The target was the ATP-dependent Clp protease adaptor protein ClpS, from Bacteroidia.

Target sequence: MTSKETKRKPDSGKQNEACGGYSLILHNDDVHNFDYVIEALVDICDHDYEQAIQCTLITHHKGSCDIRKGKFETLKQMKDALQQRELNSTIDILT

Starting antibody Fv, numbered sequentially along each chain: VH: QVQLVQSGAEVKKPGASVKVSCKASGYTFTAYRLNWVRQAPGQGLEWMGWINPVTGNTNYAQKVQGRVTMTADTSTSTAYMDLRSLRSDDTAVYYCARFDTTGSGTDDDVWGQGTTVTVSS VL: DIVMTQTPLSLSVTPGQPASISCKSSQSHDLPFLHLLRYWYLQKPGQPPQLLIYKLSNRASGVPDRFSGSGSGTDFTLKISRVEAEDVGIYYCMQGLQSPYTFGQGTKVEIK

Co-folded model of the target and the binder:
């Protein structure tokens, strides 16, 4: 495989997301009800409702939840979008 | 004010394609999914799909799967719905909509004005 | 697909009288909050749909308190305590639980 092809394949993009090396972490607050958080996860982070409900419950009970893995750029966009909906999140490096 | 403004009416022949635009203003385009809903004359509402403007991910209704492509341009806050291989039963008003997603009671749905697409031979 | 079945499909109502529209979902979900993903819309002639009730029972902004939503399991109801002339149009229920999101067939409300 030549170096000219390293940046072009869409299929590699999915693998790169899986191997992006970052986690997006949602943090609990005492301001927003469960419905608010669930809808944000569905809209912004591509959760289905069952996943969003589970992550919301984990965030409430444990204080935080790993809600998405991927590349920094993608997670940064999600973090900024969550911030616009007044939800607190951080991006951590996967080990 | 929060708005979704759609492109104008289209008349098409069977087999053609149509691309409807939906320009958002007054809210953060990337913070919400955008839905497309159509309504054939005298008929009810039919959900076609949504796009996540952040990721570009889409979810299409099975009835239009394979014929529809939804895209979003975050630099212009504009979503597009491209429907191909048009048939006469695709004649409808096409709406873009941001559904109420906050649960807080402060946001309402935002619907575009609708785009009439007529497919006739 | 979740099928939403409305009854009746048409209502003719004397002004000032109550009206009730039923919507039945072909599936329910046992998880908390999922039953709340039920919505009611009014479409007046020549207009886009407008949201009346979100998440089962919450009135959208500007919706008069004569409108109320309720339900449990698969059965959901929109009630209008006193129908007014401005309430004419076609009412749709919708489920937002799972894709494809689906609407009921519509209930046309007229004044007689």

All structures and effects here were computed, not measured in experiments.

The first design put proline in place of heavy-chain Gly103, which grazed target Asp35. In this variant, predicted binding was weaker than in the starting antibody. No reliable pose emerged, perhaps because the loop needed glycine's flexibility.

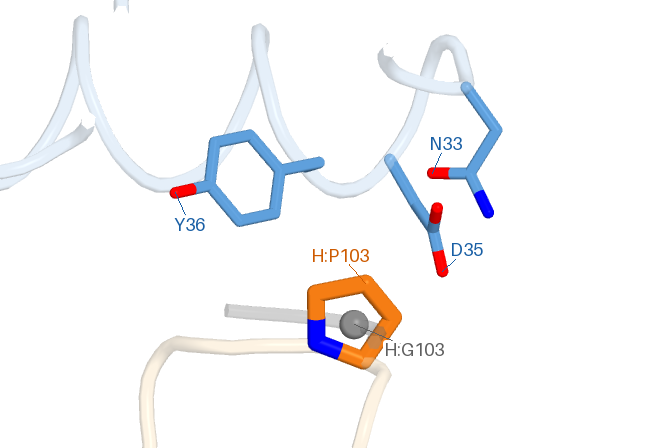
Proline in place of heavy-chain Gly103 near target Asn33, Asp35 and Tyr36, with the old residue gray, the new orange and the target blue. In every panel, a dashed line is a polar contact in that particular model; the text follows the consensus of the predictions, so the two can differ.

Next came arginine in place of light-chain Leu31, which lay against target Glu50, and tyrosine in place of light-chain Phe33, which touched target Phe34 and Ile38. Given both, the antibody was expected to bind better, and it became the running best. The tyrosine met target Asp35, Ile38, Tyr49 and Ile53 and hydrogen-bonded to Glu39, while the arginine found no lasting partner. Either mutation could have supplied the gain.

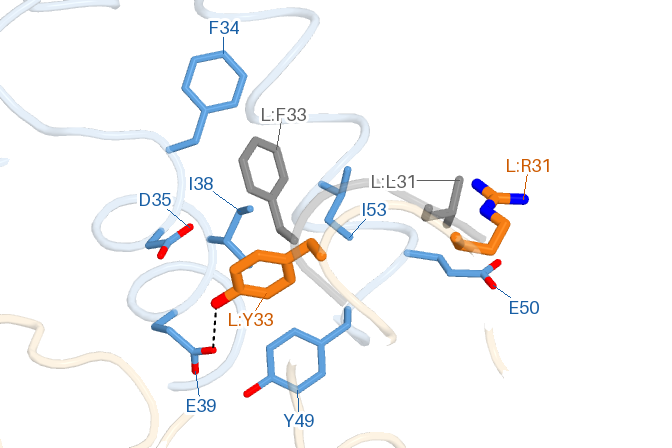
Arginine and tyrosine at light-chain 31 and 33, with target Ile38, Glu39, Tyr49 and Glu50.

Tyrosine then replaced heavy-chain Asn52, which hydrogen-bonded to target Asp46 and the Ile44 backbone, and lysine replaced light-chain Leu97, which brushed target Tyr49. Under these mutations, the modelled interface became far weaker. No dependable pose remained. The ring may have crowded a close polar site, though the lysine could share the blame.

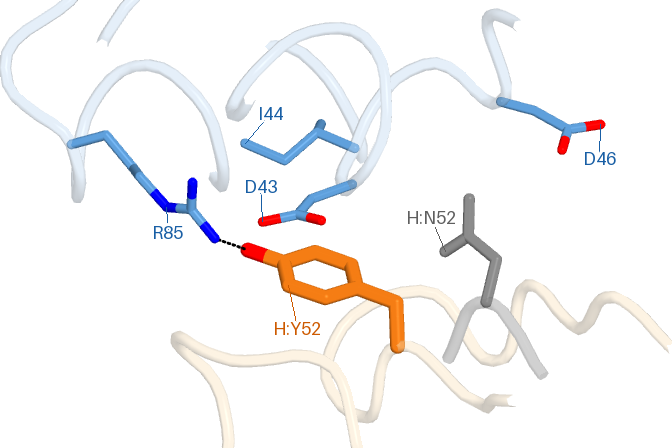
Tyrosine in place of heavy-chain Asn52, with target Asp43, Ile44 and Asp46.

Another design put valine in place of heavy-chain Ala31, whose backbone bonded to target Arg85, and phenylalanine in place of heavy-chain Asn57, a hydrogen-bond partner of target Asp46. The predicted effect on binding was unfavorable. Valine added contact with target Ala81 and Gln84, but phenylalanine could only rest against Asp46. Losing that hydrogen bond may have outweighed the extra packing.

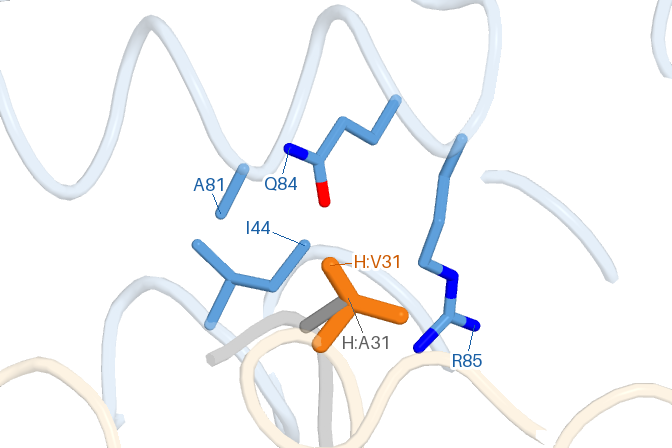
Valine in place of heavy-chain Ala31, with target Ala81, Gln84 and Arg85.

Arginine went in place of heavy-chain Thr101, which hydrogen-bonded to target Glu39. Predicted binding was stronger than in the running best, and the mutation was kept. Arginine lay along Glu39 and hydrogen-bonded to target Tyr49. Its reach and positive charge probably suited this acidic neighborhood.

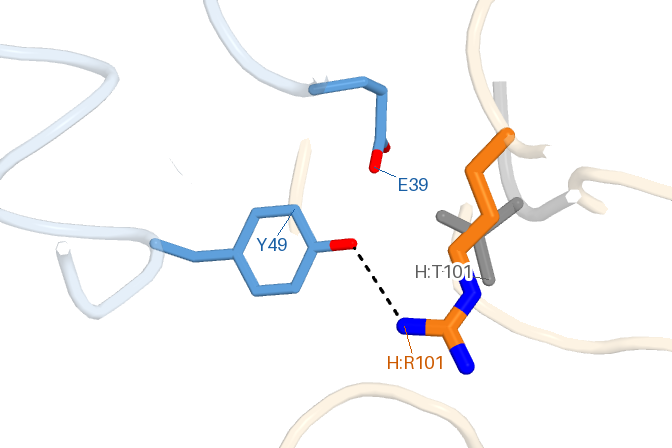
Arginine in place of heavy-chain Thr101, with target Glu39 and Tyr49.

Proline in place of heavy-chain Gly103, now without a regular partner, was paired with asparagine in place of light-chain Leu34, which touched target Tyr49, Glu50 and Ile53. With both, the antibody was expected to bind far worse. Proline only skimmed target Asn33, asparagine held none of leucine's contacts, and light-chain Tyr33 lost its bond to target Glu39. A stiffer loop may have compounded the lost packing.

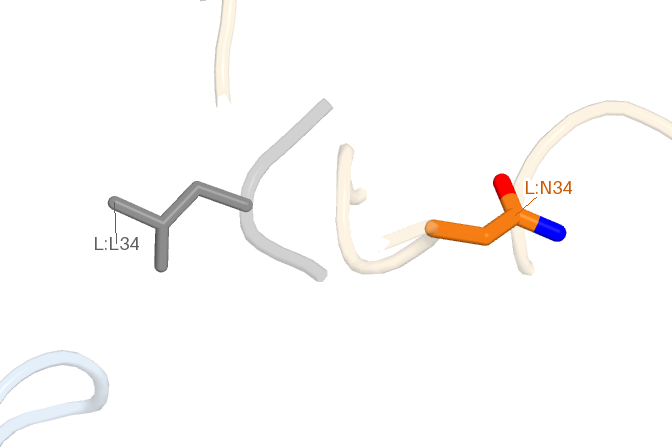
Asparagine in place of light-chain Leu34, with the old binder laid onto the new pose and no target residue near enough to draw.

Asparagine in place of light-chain Leu34 was then tried alone, at the same patch of target Tyr49, Glu50 and Ile53. The modelled interface became weaker. Those contacts vanished again, as did light-chain Tyr33's hydrogen bond, suggesting that the patch preferred a hydrophobic partner. The milder loss implied that proline had added to the previous one.

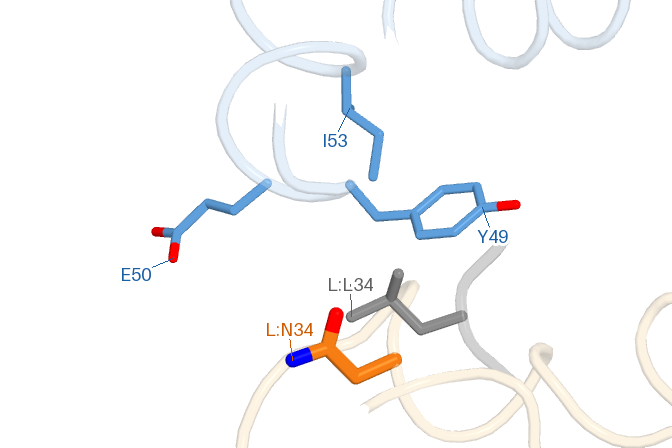
Asparagine in place of light-chain Leu34, with target Tyr49, Glu50 and Ile53.

Serine replaced heavy-chain Arg101, which contacted target Glu39 and Tyr49, while asparagine replaced light-chain Leu37, another neighbor of Tyr49. The computed effect was unfavorable for binding. Serine reached only Glu39, and although asparagine hydrogen-bonded to Tyr49, light-chain Lys55 lost a salt bridge to target Asp35. Giving up the arginine plausibly explained part of the cost.

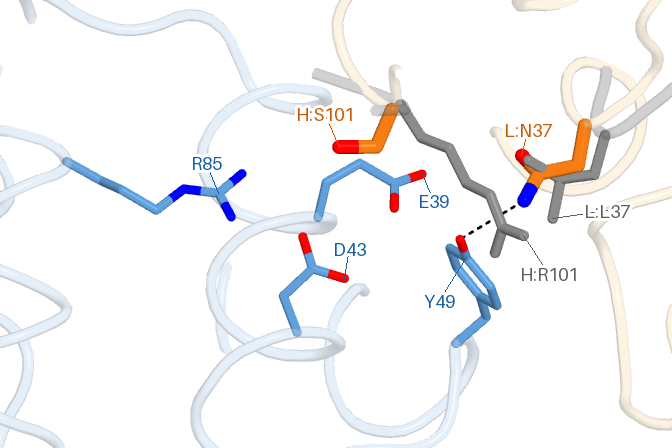
Serine at heavy-chain 101 and asparagine at light-chain 37, with target Glu39 and Tyr49.

Glycine went in place of light-chain Tyr33, which touched target Asp35, Ile38, Glu39, Tyr49 and Ile53. Predicted binding was about as strong as in the running best, which kept its tyrosine. Glycine merely grazed Ile53, so the contacts did not explain this tolerance.

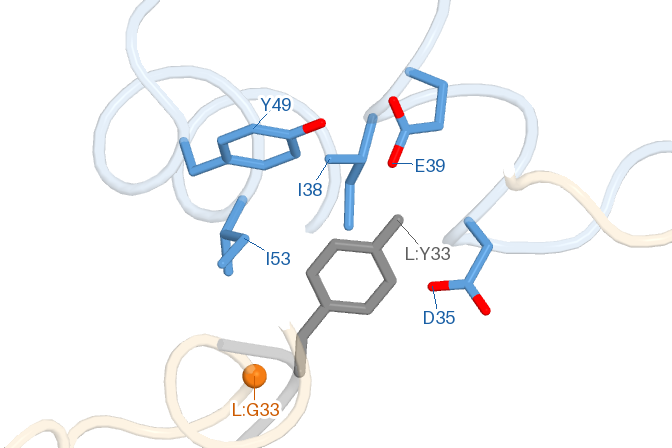
Glycine in place of light-chain Tyr33, with target Ile38, Glu39, Tyr49 and Ile53.

The next design put alanine in place of heavy-chain Thr28, a hydrogen-bond partner of target Gln84; arginine in place of light-chain Leu36, which had no stable contact; and alanine in place of light-chain Gly96, which brushed target Tyr49. Given all three, the antibody was expected to bind better, and it became the running best. Both alanines stayed by the same neighbors, minus the hydrogen bond, while arginine formed a salt bridge with target Asp35. That charge pair was a plausible cause, though it was not tested alone.

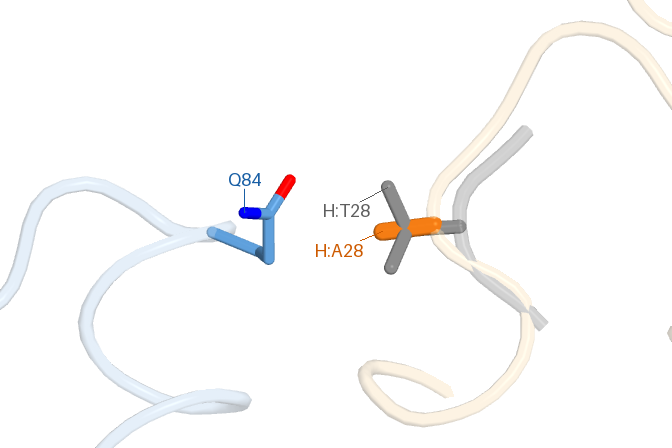
Alanine in place of heavy-chain Thr28, with target Gln84.

Phenylalanine replaced heavy-chain Tyr32, beside target Arg85, while glycine and valine replaced light-chain Tyr33 and Leu37, both touching target Tyr49. Under these mutations, the predicted interface became weaker. Phenylalanine and valine kept their partners, glycine only skimmed target Ile53, and heavy-chain Arg33 moved its salt bridge from target Asp43 to Asp46. Since glycine alone had been tolerated earlier, the other mutations or the combination probably mattered.

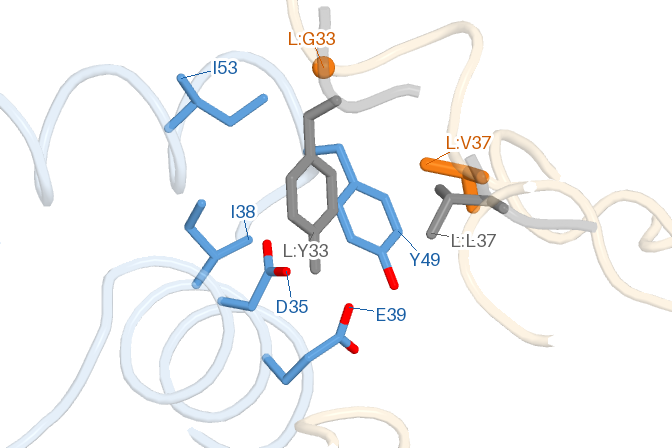
Glycine and valine at light-chain 33 and 37, with target Ile38, Tyr49 and Ile53.

Tryptophan, valine and lysine went in place of heavy-chain Thr30, Ala31 and Asn52. On the target, the threonine had grazed Ile44 and Ala81, the alanine had bonded to Arg85, and the asparagine to Asp43, Ile44 and Asp46. The predicted effect was unfavorable. Tryptophan and valine packed around target Ala81 and Gln84, and lysine formed a salt bridge with Asp46, but heavy-chain Thr55 lost its hydrogen bond there. The original polar network may have fitted better.

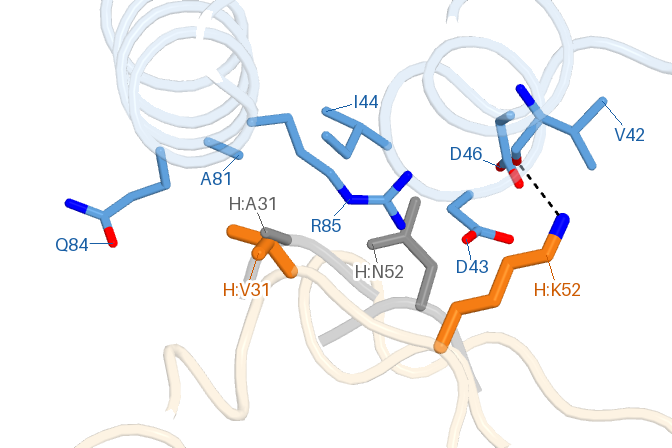
Valine and lysine at heavy-chain 31 and 52, with target Val42, Asp46 and Arg85.

Threonine returned in place of heavy-chain Ala28, beside target Gln84, along with glycine in place of heavy-chain Ser104, beside target Tyr36, and histidine in place of light-chain Leu37, beside target Tyr49. Computed binding was weaker than in the running best. Threonine regained its hydrogen bond and histidine stayed against Tyr49, but glycine let go of Tyr36 and heavy-chain Arg33 lost its salt bridge to target Asp43. Either loss could have contributed.

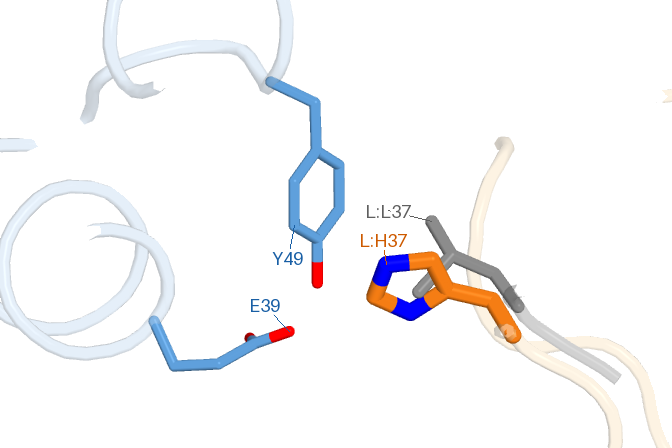
Histidine in place of light-chain Leu37, with target Glu39 and Tyr49.

Phenylalanine then replaced heavy-chain Arg33, the salt-bridge partner of target Asp43, and aspartate replaced light-chain Leu34, against target Tyr49. With this pair, the antibody was expected to bind far worse. It had no convincing pose. Removing a positive charge and adding a negative one probably suited this acidic surface poorly.

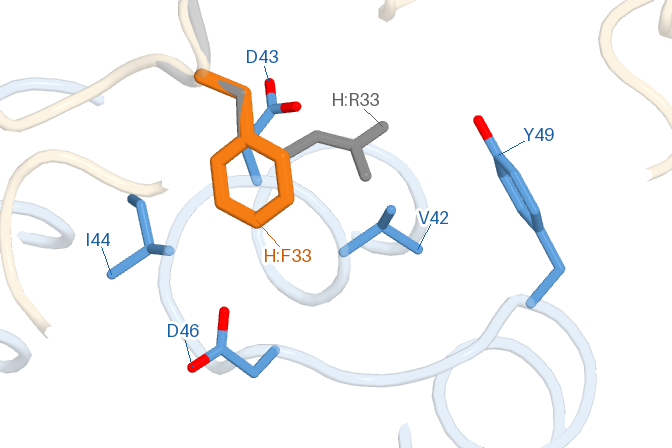
Phenylalanine in place of heavy-chain Arg33, laid onto the earlier design's pose, with target Val42, Asp43 and Asp46.

Aspartate went in place of heavy-chain Ser104 and tryptophan in place of light-chain Leu34, which touched target Tyr36 and Tyr49 respectively. The modelled interface was about as strong as before, and neither mutation was kept. Aspartate stayed against Tyr36, while tryptophan covered target Tyr49, Glu50 and Ile53, apparently filling leucine's hydrophobic role.

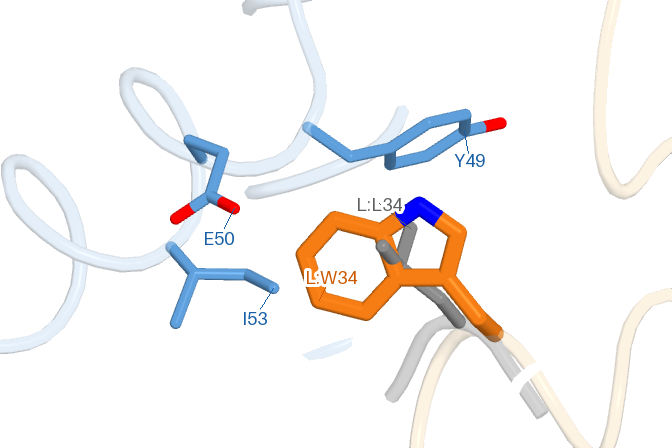
Tryptophan in place of light-chain Leu34, with target Tyr49, Glu50 and Ile53.

Another design put tryptophan in place of heavy-chain Thr30, which grazed target Ile44 and Ala81, and phenylalanine in place of heavy-chain Ser104, beside target Tyr36. The predicted effect on binding was unfavorable. The new rings met target Ala81, Val31, His32 and Tyr36, while heavy-chain Val54 lost target Met78. The contacts offered no clear explanation.

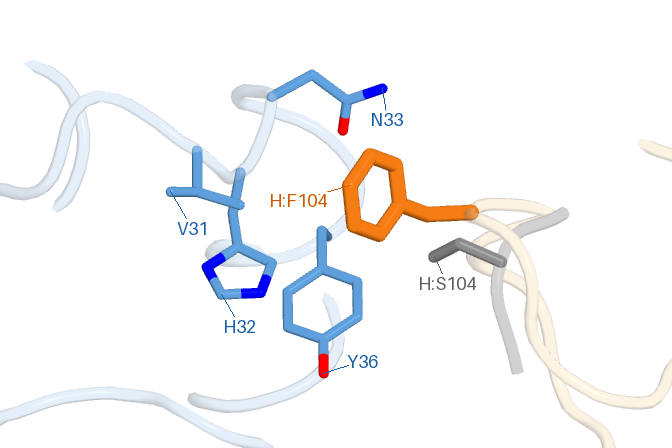
Phenylalanine in place of heavy-chain Ser104, with target Val31, His32 and Tyr36.

Tryptophan went in place of heavy-chain Thr102, which rested against target Tyr36 and Glu39. Predicted binding was weaker than in the running best. The ring touched target Asp35, Ile38, Glu39 and Tyr49 but left Tyr36, hinting that the smaller threonine fitted better.

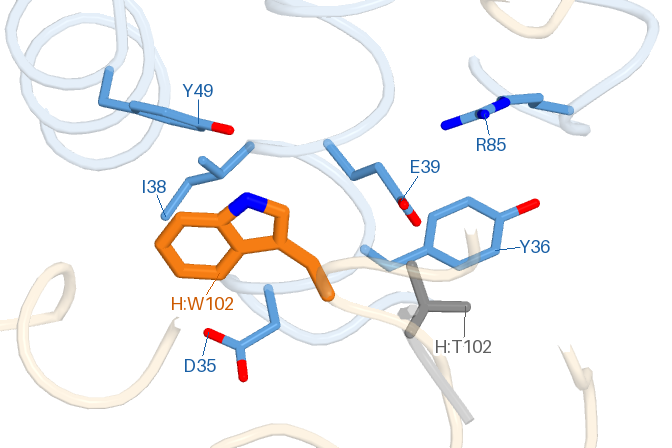
Tryptophan in place of heavy-chain Thr102, with target Asp35, Tyr36, Glu39 and Tyr49.

The best design overall carried heavy-chain Ala28 and Arg101 with light-chain Arg31, Tyr33, Arg36 and Ala96. It was predicted to bind far better than the start, with a confidently modelled interface.

Final sequence: VH: QVQLVQSGAEVKKPGASVKVSCKASGYAFTAYRLNWVRQAPGQGLEWMGWINPVTGNTNYAQKVQGRVTMTADTSTSTAYMDLRSLRSDDTAVYYCARFDRTGSGTDDDVWGQGTTVTVSS VL: DIVMTQTPLSLSVTPGQPASISCKSSQSHDRPYLHRLRYWYLQKPGQPPQLLIYKLSNRASGVPDRFSGSGSGTDFTLKISRVEAEDVGIYYCMQALQSPYTFGQGTKVEIK

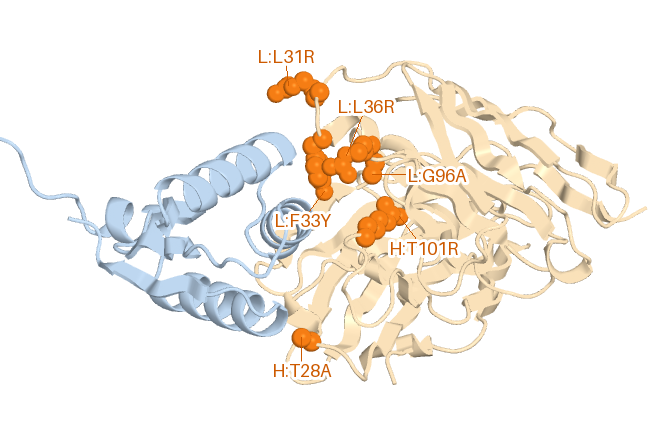
The final complex, with the target pale blue, the binder pale orange and the mutated side chains as orange spheres.

The predictions favored positive charge facing this target's acidic residues. In the final model, light-chain Arg31 paired with target Glu50, light-chain Arg36 with Asp35, light-chain Lys55 with Asp35 and Glu39, and heavy-chain Arg33 with Asp43. Arginine at heavy-chain 101 was the only mutation that helped when tried alone, although it was not among the final model's steady contacts.

They also favored compact polar residues at heavy-chain 52, 55 and 57 around target Asp46, and hydrophobic ones at light-chain 34 and 37 against target Tyr49, where leucine sufficed. Heavy-chain Ala31 and Tyr32 held target Arg85, while the ring of light-chain Tyr33 seemed dispensable despite its broad contact.

The clearest things to avoid were proline at heavy-chain 103, tryptophan at heavy-chain 102 and asparagine at light-chain 34. Larger residues at heavy-chain 30, 31, 52 and 57 also fared poorly, though they were tried only in combinations. Touching more of the target was not enough to improve predicted binding.